# An antibody Fv against a Fervidicoccus fontis protein

Our starting design is an antibody Fv, modelled with both chains against the phenylacetic acid degradation protein of Fervidicoccus fontis.

Target: MSEAINKSEIREKIIEALKGVYDPEIPVNIYDLGLIYEIQVNDDMSVYIRMGLTTPFCPMVSSIVSVVEEEVEKKLSSLGFKKVYVDIDISKPWSAKMITKEGREQLKSIYGYDIVEEMIKREEEMMSSEKT

Starting design: VH: DVQLQESGPSLVKPSQTLSLTCSVTGDSVTNYYWSWIRKFPGNRLEYMGYVYDDAEYYYNPSLKSRISITRDTSKNQYYLDLNSVTTEDTATYYCANAYLDYWGQGTLVTVSA VL: DIVLTQSPATLSVTPGNSVSLSCRASQSDNIIIHWYQQKSHESPRLLIKAVSILESGIPSRFSGSGSGTDFTLSINSVETEDFGMYFCQQRKYFSVTFGGGTKLEIK

A model of the two together, with the target as the first chain:
């Protein structure tokens, strides 16, 4: 019983690792961009991560996936985890509304204004012009 | 809960355009990328492509320029148009989200003279 | 450009026995296989994602395994409700490929 894996504690370590991985275009980590849809810690000592992209035709997707795999594997290597599965989920369009409070504050600090609000406004304008 | 329902003709003549509608309920069509899949006689599945909007879509190269997938946000629907059909396009057609975890019931379309 | 080859094409089994279904990929570069079940007159249903992870609500008699190019769906003690088609599927970001399917039928 004392040898049981604490999945909640492992999940927190995975989130720490994900916060070290950055989007190539937006200077915020992928977790605070809202790109992480699912984190599953499995009994067979593997991890499943389901994540999105800020654009569905991202040319950097294989590089981002490799970095996620490496960072999570590194964070968990001393705990006996063997495999990290990264599943890219393009079923939902990314929206700036998905950016966390922490991500918005970081972007505001970098740009000097609430750039996320402007991104959301532009998204809404595009949606309105598309309607028939 | 998202629900999908295909509708359209069950019989289409060769050289015509096959046109199908997918009605989405339980969520907005704008919250997902939407796809079409078909199942041929003999149980082979083919991913036909997906759509979000005019700028973000993908079509299976095997369908070349015959396919168009479009969306109407005011009706909460999306559509398949497949031009110049032949008997080889006879299949059960499914609408689904692009991750393929929500599927419609499927509709059999027969292409016959 | 990945081809998924499923075998056997048809598998006949008496309820209560266990079976394994094979899916082989033409390429080995970090392939993630998903498994779908399709019963008669139903749409496909996702059973297993990412090789070995059961979807919510899927009975524990289903399991997945494999790596590289060789992947397996196992069903311990097949029940009558399990008969139907089984498909493996992979997604290379935007390109989706299905295997040819295995029909599981009563012996």
């Amino acid at each position: 019983m004392s040898e049981a894996i604490n999945k909640s504690e492992i999940r927190e370590k995975i989130i720490e690792a994900l916060k070290g991985v950055y989007d190539p275009e937006i200077p915020v980590n992928i977790y605070d961009l809202g790109l992480i849809y699912e984190i599953q810690v499995n009994d067979d000592m593997s991890v499943y991560i389901r994540m999105g992209l800020t654009t569905p035709f991202c040319p950097m997707v294989s590089s981002i996936v490799s970095v996620v795999e490496e960072e999570v594997e590194k964070k968990l290597s001393s705990l006996g985890f063997k495999k990290v599965y990264v599943d890219i989920d393009i079923s939902k369009p990314w929206s700036a509304k998905m950016i966390t409070k922490e991500g918005r504050e970081q972007l505001k600090s970098i740009y000097g204004y609430d750039i996320v609000e402007e991104m959301i406004k532009r998204e809404e304008e595009m949606m309105s012009s598309e309607k028939t | 809960d998202v629900q999908l329902q295909e509708s359209g003709p069950s019989l289409v003549k060769p050289s015509q355009t096959l046109s199908l509608t997918c009605s989405v309920t339980g969520d907005s069509v704008t919250n997902y990328y939407w796809s079409w899949i078909r199942k041929f006689p003999g149980n082979r599945l083919e991913y036909m492509g997906y759509v979000y909007d005019d700028a973000e879509y993908y079509y299976n190269p095997s369908l070349k320029s015959r396919i168009s997938i479009t969306r109407d946000t005011s009706k909460n629907q999306y559509y398949l148009d497949l031009n110049s059909v032949t008997t080889e396009d006879t299949a059960t057609y499914y609408c689904a989200n692009a991750y393929l975890d929500y599927w419609g019931q499927g509709t059999l379309v027969t292409v016959s003279a | 450009d990945i081809v998924l080859t499923q075998s056997p094409a048809t598998l006949s089994v008496t309820p209560g026995n266990s079976v394994s279904l094979s899916c082989r990929a033409s390429q080995s570069d970090n392939i993630i296989i998903h498994w779908y079940q399709q019963k008669s007159h139903e749409s496909p249903r996702l059973l297993i994602k990412a090789v070995s992870i059961l979807e919510s609500g899927i009975p524990s008699r289903f399991s997945g395994s494999g790596s590289g190019t060789d992947f397996t769906l196992s069903i311990n003690s097949v029940e009558t409700e399990d008969f139907g088609m089984y498909f493996c599927q992979q997604r290379k970001y935007f390109s989706v490929t299905f295997g040819g399917g295995t029909k599981l039928e009563i012996k």

Every structure and outcome here is a prediction, with no measured affinity behind it. Antibody residues carry H: or L: for the heavy or light chain and are numbered sequentially along each; target residues have no prefix.

The heavy chain meets a target loop, with H:Y50 against I90, H:Y32 against K92, H:Y52 against P93, and a backbone hydrogen bond joining H:Y33 to S91. The light chain lies across strands, covering Y48 and Y85 and making salt bridges to E38 and D87. Each mutant is built from, and compared with, the best design so far, which we call the template.

## The heavy-chain loops and their light-chain neighbours

We begin with H:Y32L and H:Y99L. H:Y32 rests on K92, while H:Y99 hydrogen-bonds to Y48 and D87 and lies against R50, D89 and S91. The pair is expected to hurt. The antibody can no longer be placed reliably, so we cannot tell which tyrosine is missed.

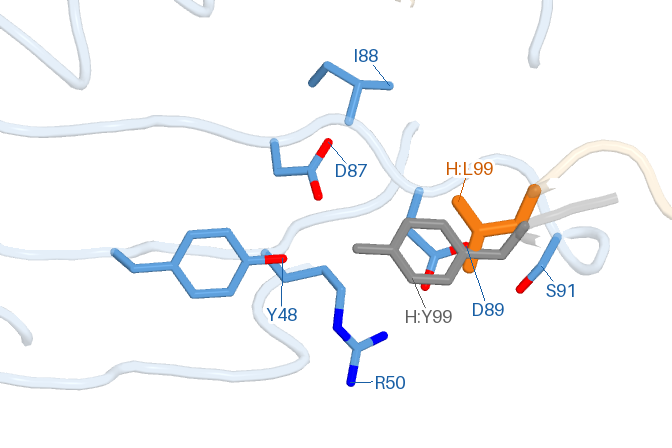
H:Y99L beside Y48, R50, D87, I88, D89 and S91, with the old side chain gray, the new one orange and target residues blue. These views use one predicted model apiece and draw its polar contacts as dashes; the discussion ignores those that don't recur across predictions.

Next come H:Y33I, H:Y99I and L:R91N, altering the ring against P56, K92 and P93, the hydrogen bonds to Y48 and D87, and the salt bridge to D87. This too is expected to hurt. H:I33 keeps the backbone bond but trades K92 for I90, H:I99 retains only D89 and S91, and L:N91 merely grazes the strand. The combined losses may explain it.

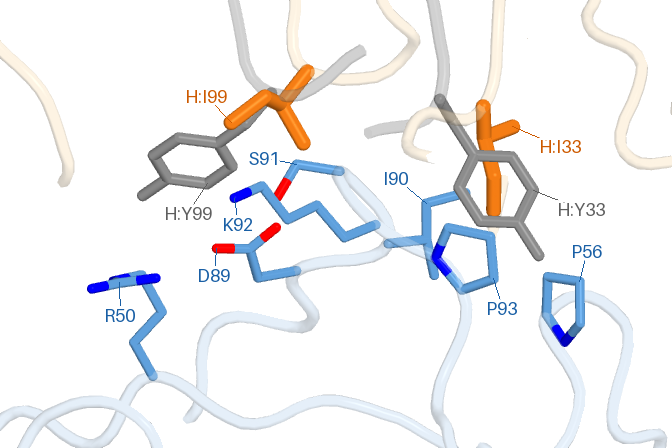
H:Y33I and H:Y99I among R50, P56 and D89 through P93.

Now consider H:D53H, L:I32F and L:K49Y. The aspartate sits near the like-charged E130, the isoleucine brushes V86 and D87, and the lysine pairs with E38 and touches Y48. We expect these to hurt badly. No dependable pose emerges; the lost charge pair and added bulk are both suspects.

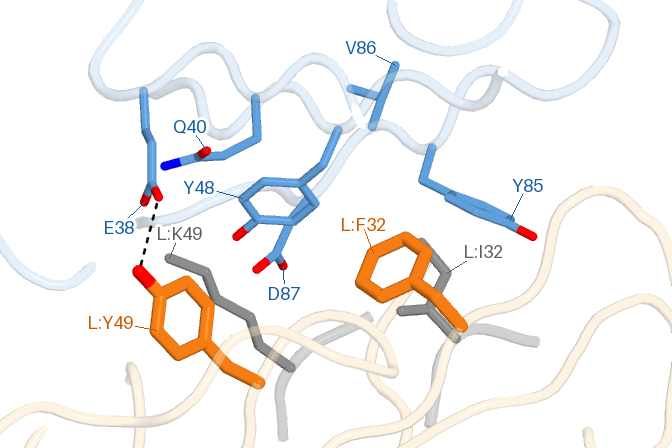
L:K49Y and L:I32F facing E38, Q40, Y48 and Y85 through D87.

H:Y99I returns, again removing the bonds to Y48 and D87, now with H:T30G at a threonine that skims P93. The predicted effect is neutral. H:I99 keeps D89 and S91, and the light chain gains contacts with E69 and L53. The tyrosine's hydrogen bonds therefore seem dispensable, which shifts suspicion for the earlier setback toward H:Y33I or L:R91N.

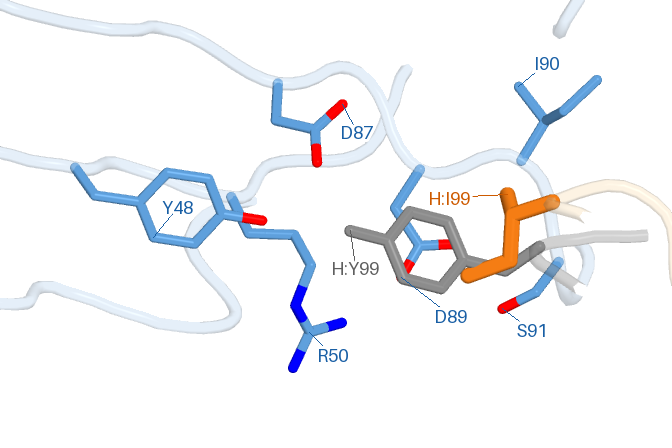
H:Y99I with Y48, R50, D87, D89, I90 and S91.

H:N31G and H:D53S replace an asparagine at the fringe of S91 through P93 and the acid near E130. Little difference is expected. Both new residues make only marginal contact, so relieving that repulsion is apparently not enough here.

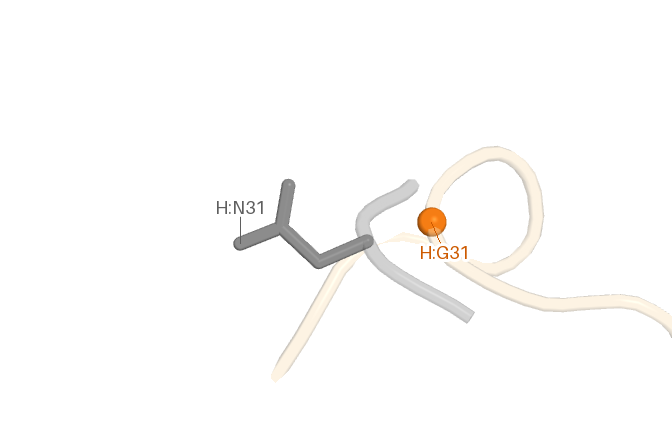
H:N31G, with no target residue close enough to draw.

What about H:D54N and H:Y57R, where the aspartate has no regular partner and the tyrosine just reaches F57? The prediction is essentially unchanged. H:Y99 loses touch with S91, but the replaced positions stay peripheral, probably why they tolerate changes in charge.

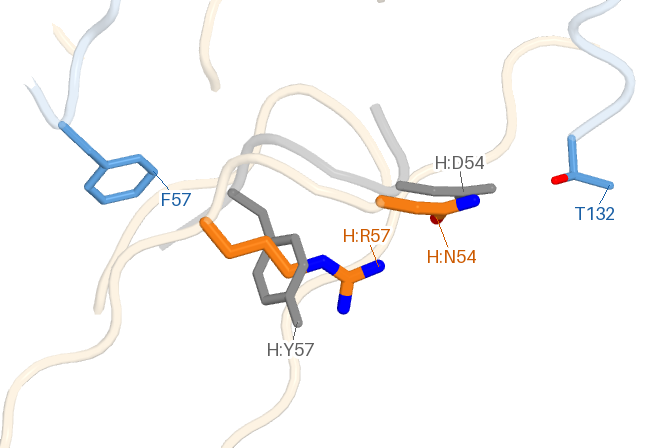
H:Y57R and H:D54N with F57 and T132.

H:Y32D and H:Y52H change the rings lying on K92 and P93. This mutant is expected to hurt a great deal, and its placement is uncertain. An aspartate might seem a natural partner for lysine, but the loop may prefer broad aromatic faces against its lysine stalk and proline ring.

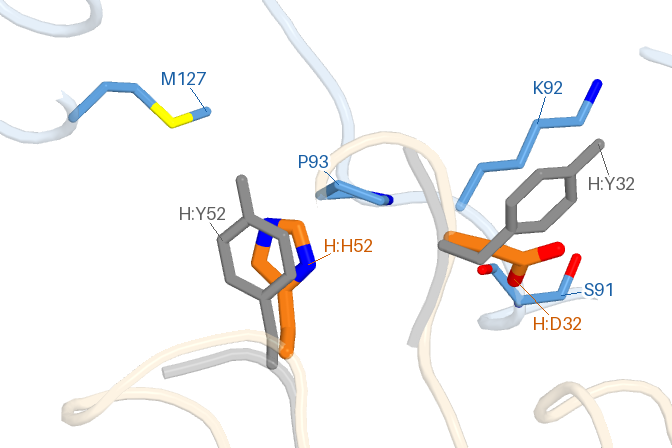
H:Y32D and H:Y52H laid onto the template's pose, near S91, K92, P93 and M127.

Take H:A98N, L:A50M and L:R91W together. H:A98 grazes I90, L:A50 sits against Y48 and Y85, and L:R91 pairs with D87. They are expected to hurt severely. With no trustworthy pose, we can only suspect crowding, since every replacement adds bulk.

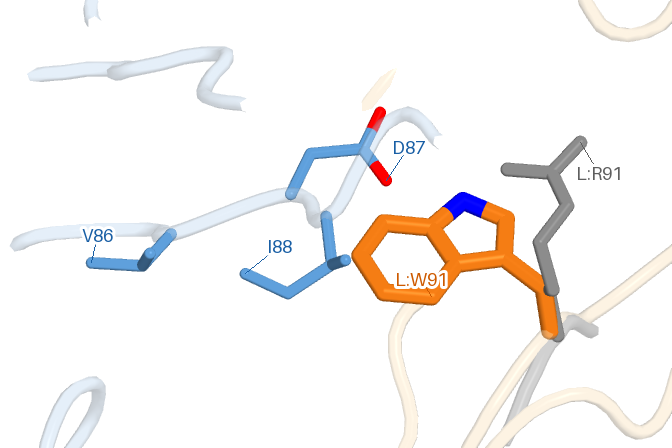
L:R91W laid onto the template's pose, beside V86, D87 and I88.

H:D53N and H:Y99N revisit the acid near E130 and the tyrosine bonded to Y48 and D87. The combination is expected to help, and becomes the template. H:N53 removes the repulsion, while H:N99 keeps D89 and S91 and hydrogen-bonds to the backbone of I90. L:K49 also ceases to crowd the like-charged R50. Because the mutant carrying H:D53S was neutral, the new backbone bond is an attractive explanation, though neither replacement is tested alone.

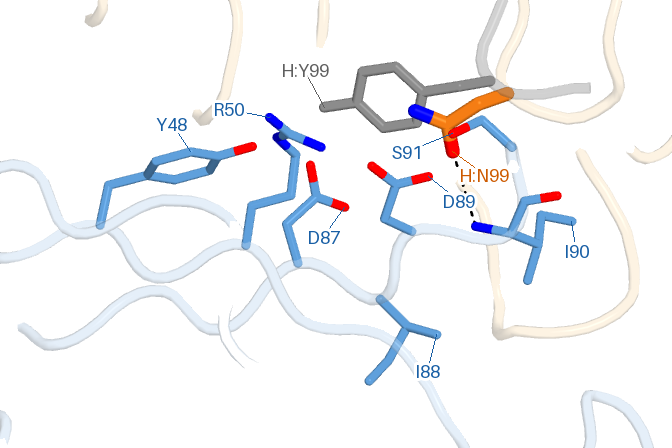
H:Y99N with Y48, R50 and D87 through S91.

## Around F57 and the Y85 strand

In this template, H:Y50 touches F57 and I90, and L:Y93 touches V61, S62, V65 and I88. We try H:Y50E with L:Y93L, and the pair is expected to hurt greatly. No reliable complex results. A carboxylate against nonpolar side chains is plausibly costly, and leucine may cover its patch less fully.

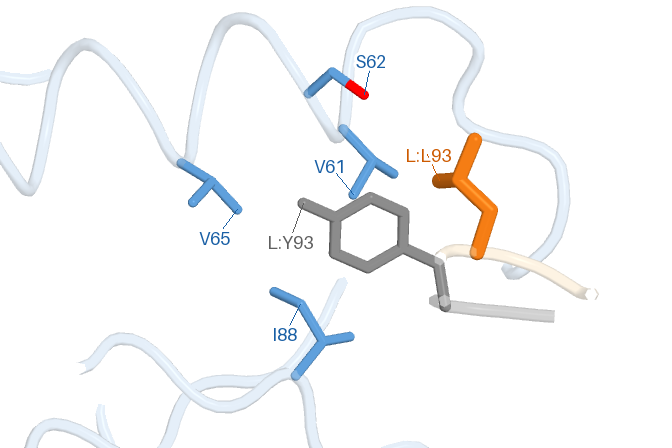
L:Y93L with V61, S62, V65 and I88.

H:A98F, H:N99V and L:Y93H replace the alanine against I90, the asparagine bonded to its backbone, and that same tyrosine near V61 and V65. Again we expect the changes to hurt badly. The pose is unresolved, though valine's side chain cannot supply the hydrogen bond, and histidine offers less nonpolar surface than tyrosine.

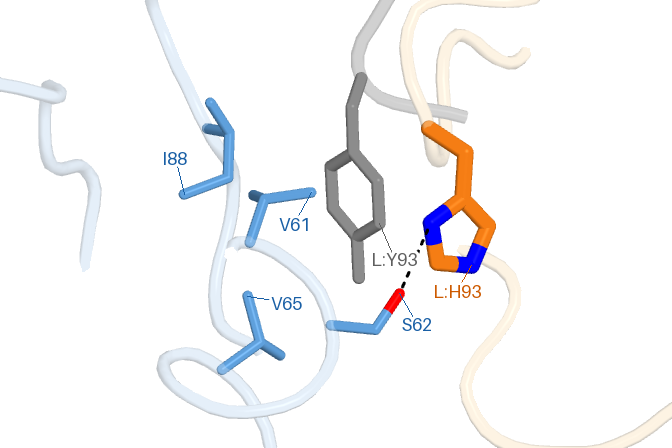
L:Y93H beside V61, S62, V65 and I88.

On the strands, L:I32H and L:K49T change the isoleucine lying along Y85, V86 and D87 and the lysine paired with E38. These are expected to hurt considerably, leaving no credible pose. Both mutants that alter this pair fare poorly, suggesting that at least one of the original residues matters.

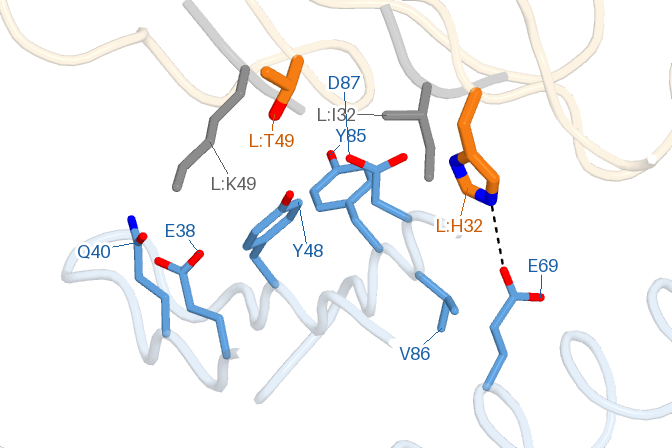
L:I32H and L:K49T with E38, Q40, Y48, E69 and Y85 through D87.

H:Y50W, L:I31T and L:F94L alter the tyrosine on F57 and I90, an isoleucine without a lasting contact, and the phenylalanine on P56 and F57. Together they are expected to help, and all enter the template. H:W50 and L:L94 both lie against P56 and F57. L:Y93 leaves S62 to touch F57 and hydrogen-bond to its backbone, and L:A50 regains Y85. A better fit around this nonpolar loop seems to outweigh losing L:R91's salt bridge and a hydrogen bond between L:N30 and K83.

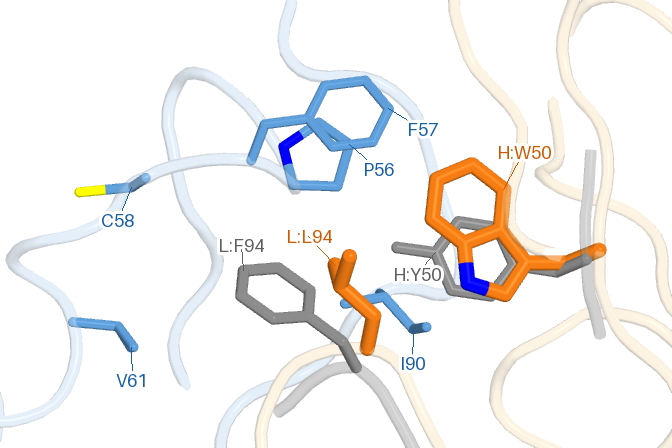
L:F94L and H:Y50W around P56, F57, C58, V61 and I90.

## The helix and strands facing the light chain

L:N30Y, L:I32W and L:A50Y put rings in place of an asparagine bonded to E69, the isoleucine along Y85 through D87, and the alanine on Y48 and Y85. The set is expected to hurt severely. The antibody finds no convincing position, perhaps because these close contacts leave little room for larger side chains.

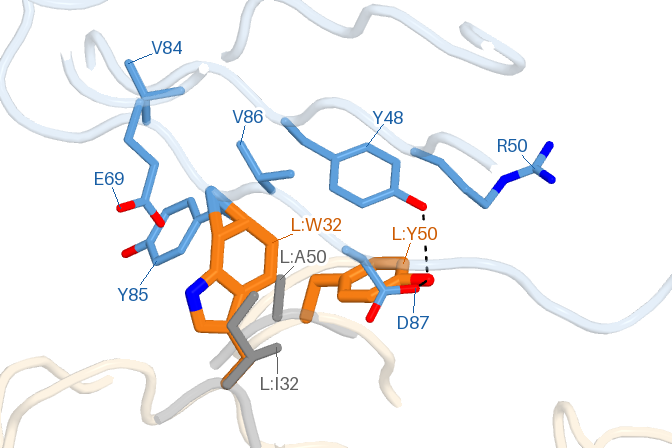
L:I32W and L:A50Y with Y48, R50, E69 and V84 through D87.

H:A55E and L:N30H replace an alanine at the edge of F57 and that asparagine bonded to E69. We expect this pair to help, and carry both forward. L:H30 keeps the bond to E69, adds one to S66 and settles against V65 and S66, although L:I32 loses V86. Since H:E55 remains peripheral, the histidine's fuller contact with the helix is the likelier cause, but it is not isolated.

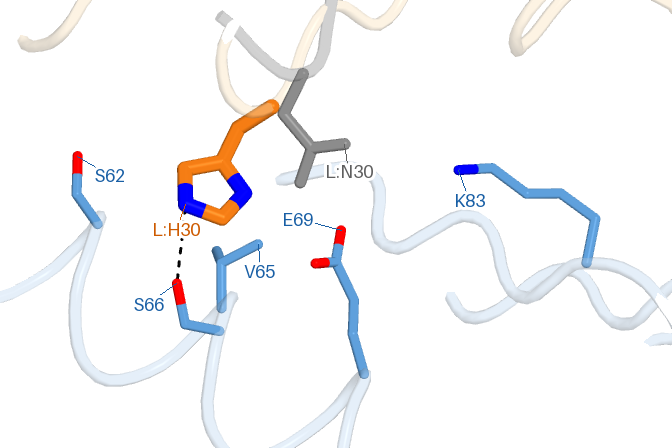
L:N30H with S62, V65, S66, E69 and K83.

## Around I90 and Y48

Now we make L:S52A, L:R91G and L:V96Y. The serine skims Y85, the arginine rests on I90, and the valine has no consistent partner. The mutant is expected to hurt. L:A52 and L:G91 make no sustained contact, and L:Y96 scarcely reaches I88 and I90. Despite gains elsewhere, H:W50 loses F57, and L:H30 loses V65 and its bond to S66. The arginine may thus support the fit even without its salt bridge.

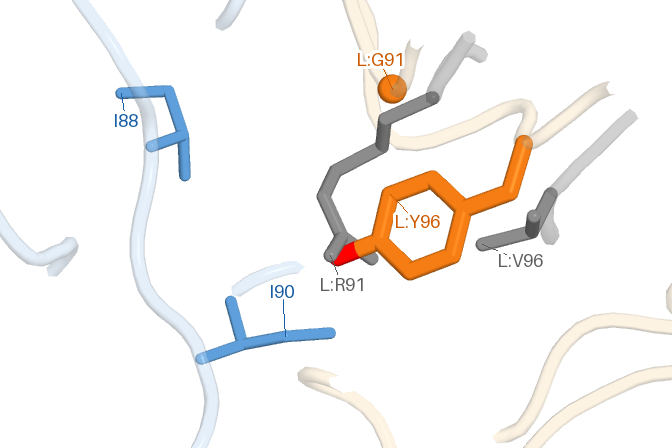
L:R91G and L:V96Y near I88 and I90.

H:A98W and L:I53Q change the alanine on I90 and the isoleucine on Y48. These replacements are expected to hurt. H:W98 spreads over D89, I90 and S91, and L:Q53 leaves Y48 to hydrogen-bond with Q40. But the pose shifts, breaking the bonds from H:N99 to I90 and from L:H30 to S66. The new contacts probably fail to repay those losses.

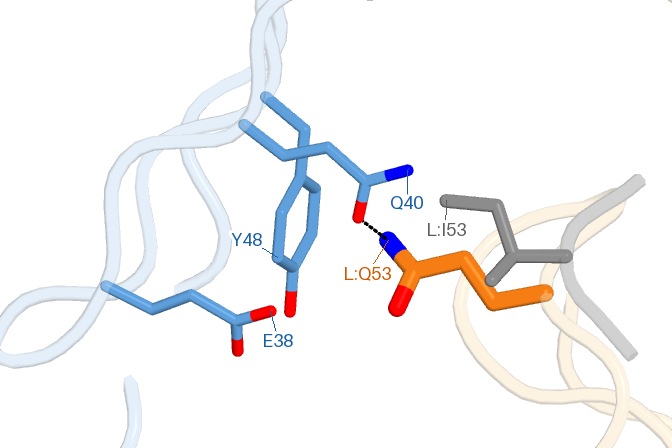
L:I53Q with E38, Q40 and Y48, the old binder laid onto the new pose.

## The whole interface

The best design carries H:Y50W, H:D53N, H:A55E, H:Y99N, L:N30H, L:I31T and L:F94L, which together are expected to help greatly relative to the start.

Final design: VH: DVQLQESGPSLVKPSQTLSLTCSVTGDSVTNYYWSWIRKFPGNRLEYMGWVYNDEEYYYNPSLKSRISITRDTSKNQYYLDLNSVTTEDTATYYCANANLDYWGQGTLVTVSA VL: DIVLTQSPATLSVTPGNSVSLSCRASQSDHTIIHWYQQKSHESPRLLIKAVSILESGIPSRFSGSGSGTDFTLSINSVETEDFGMYFCQQRKYLSVTFGGGTKLEIK

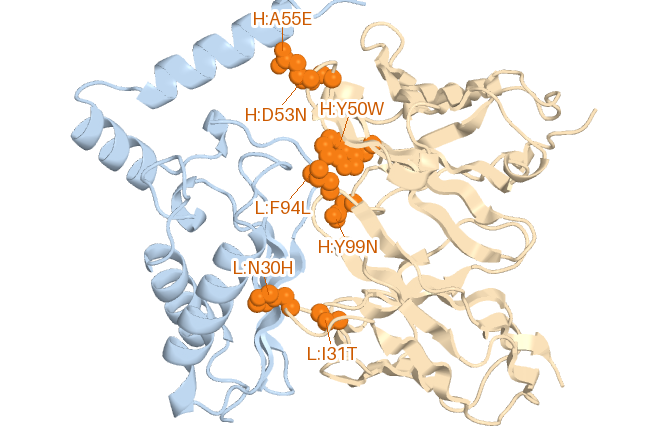
The final complex, with the target pale blue, the binder pale orange and side chains that differ from the start as orange spheres.

So what does this target want? Along D89 through P93, the predictions favor tyrosines at H:32, H:33 and H:52, a small residue at H:98, and an asparagine at H:99 that reaches the backbone. L:R91 adds a long side chain against I90. Around P56 and F57, they favor the nonpolar surfaces of H:W50 and L:L94, with L:Y93 bonding to the backbone.

At the helix, the favored residue is L:H30, a compact polar ring that reaches both S66 and E69. Over Y48 and Y85, the models prefer the aliphatic L:I32, L:A50 and L:I53, with L:K49 paired to E38.

The predictions argue against crowding the strands or H:98, stripping aromatics from the loop contacts, and placing an acid at H:50. Because replacements always come in groups, these preferences are inferences, but they point toward side chains that fit closely while leaving their neighbours' hydrogen bonds intact.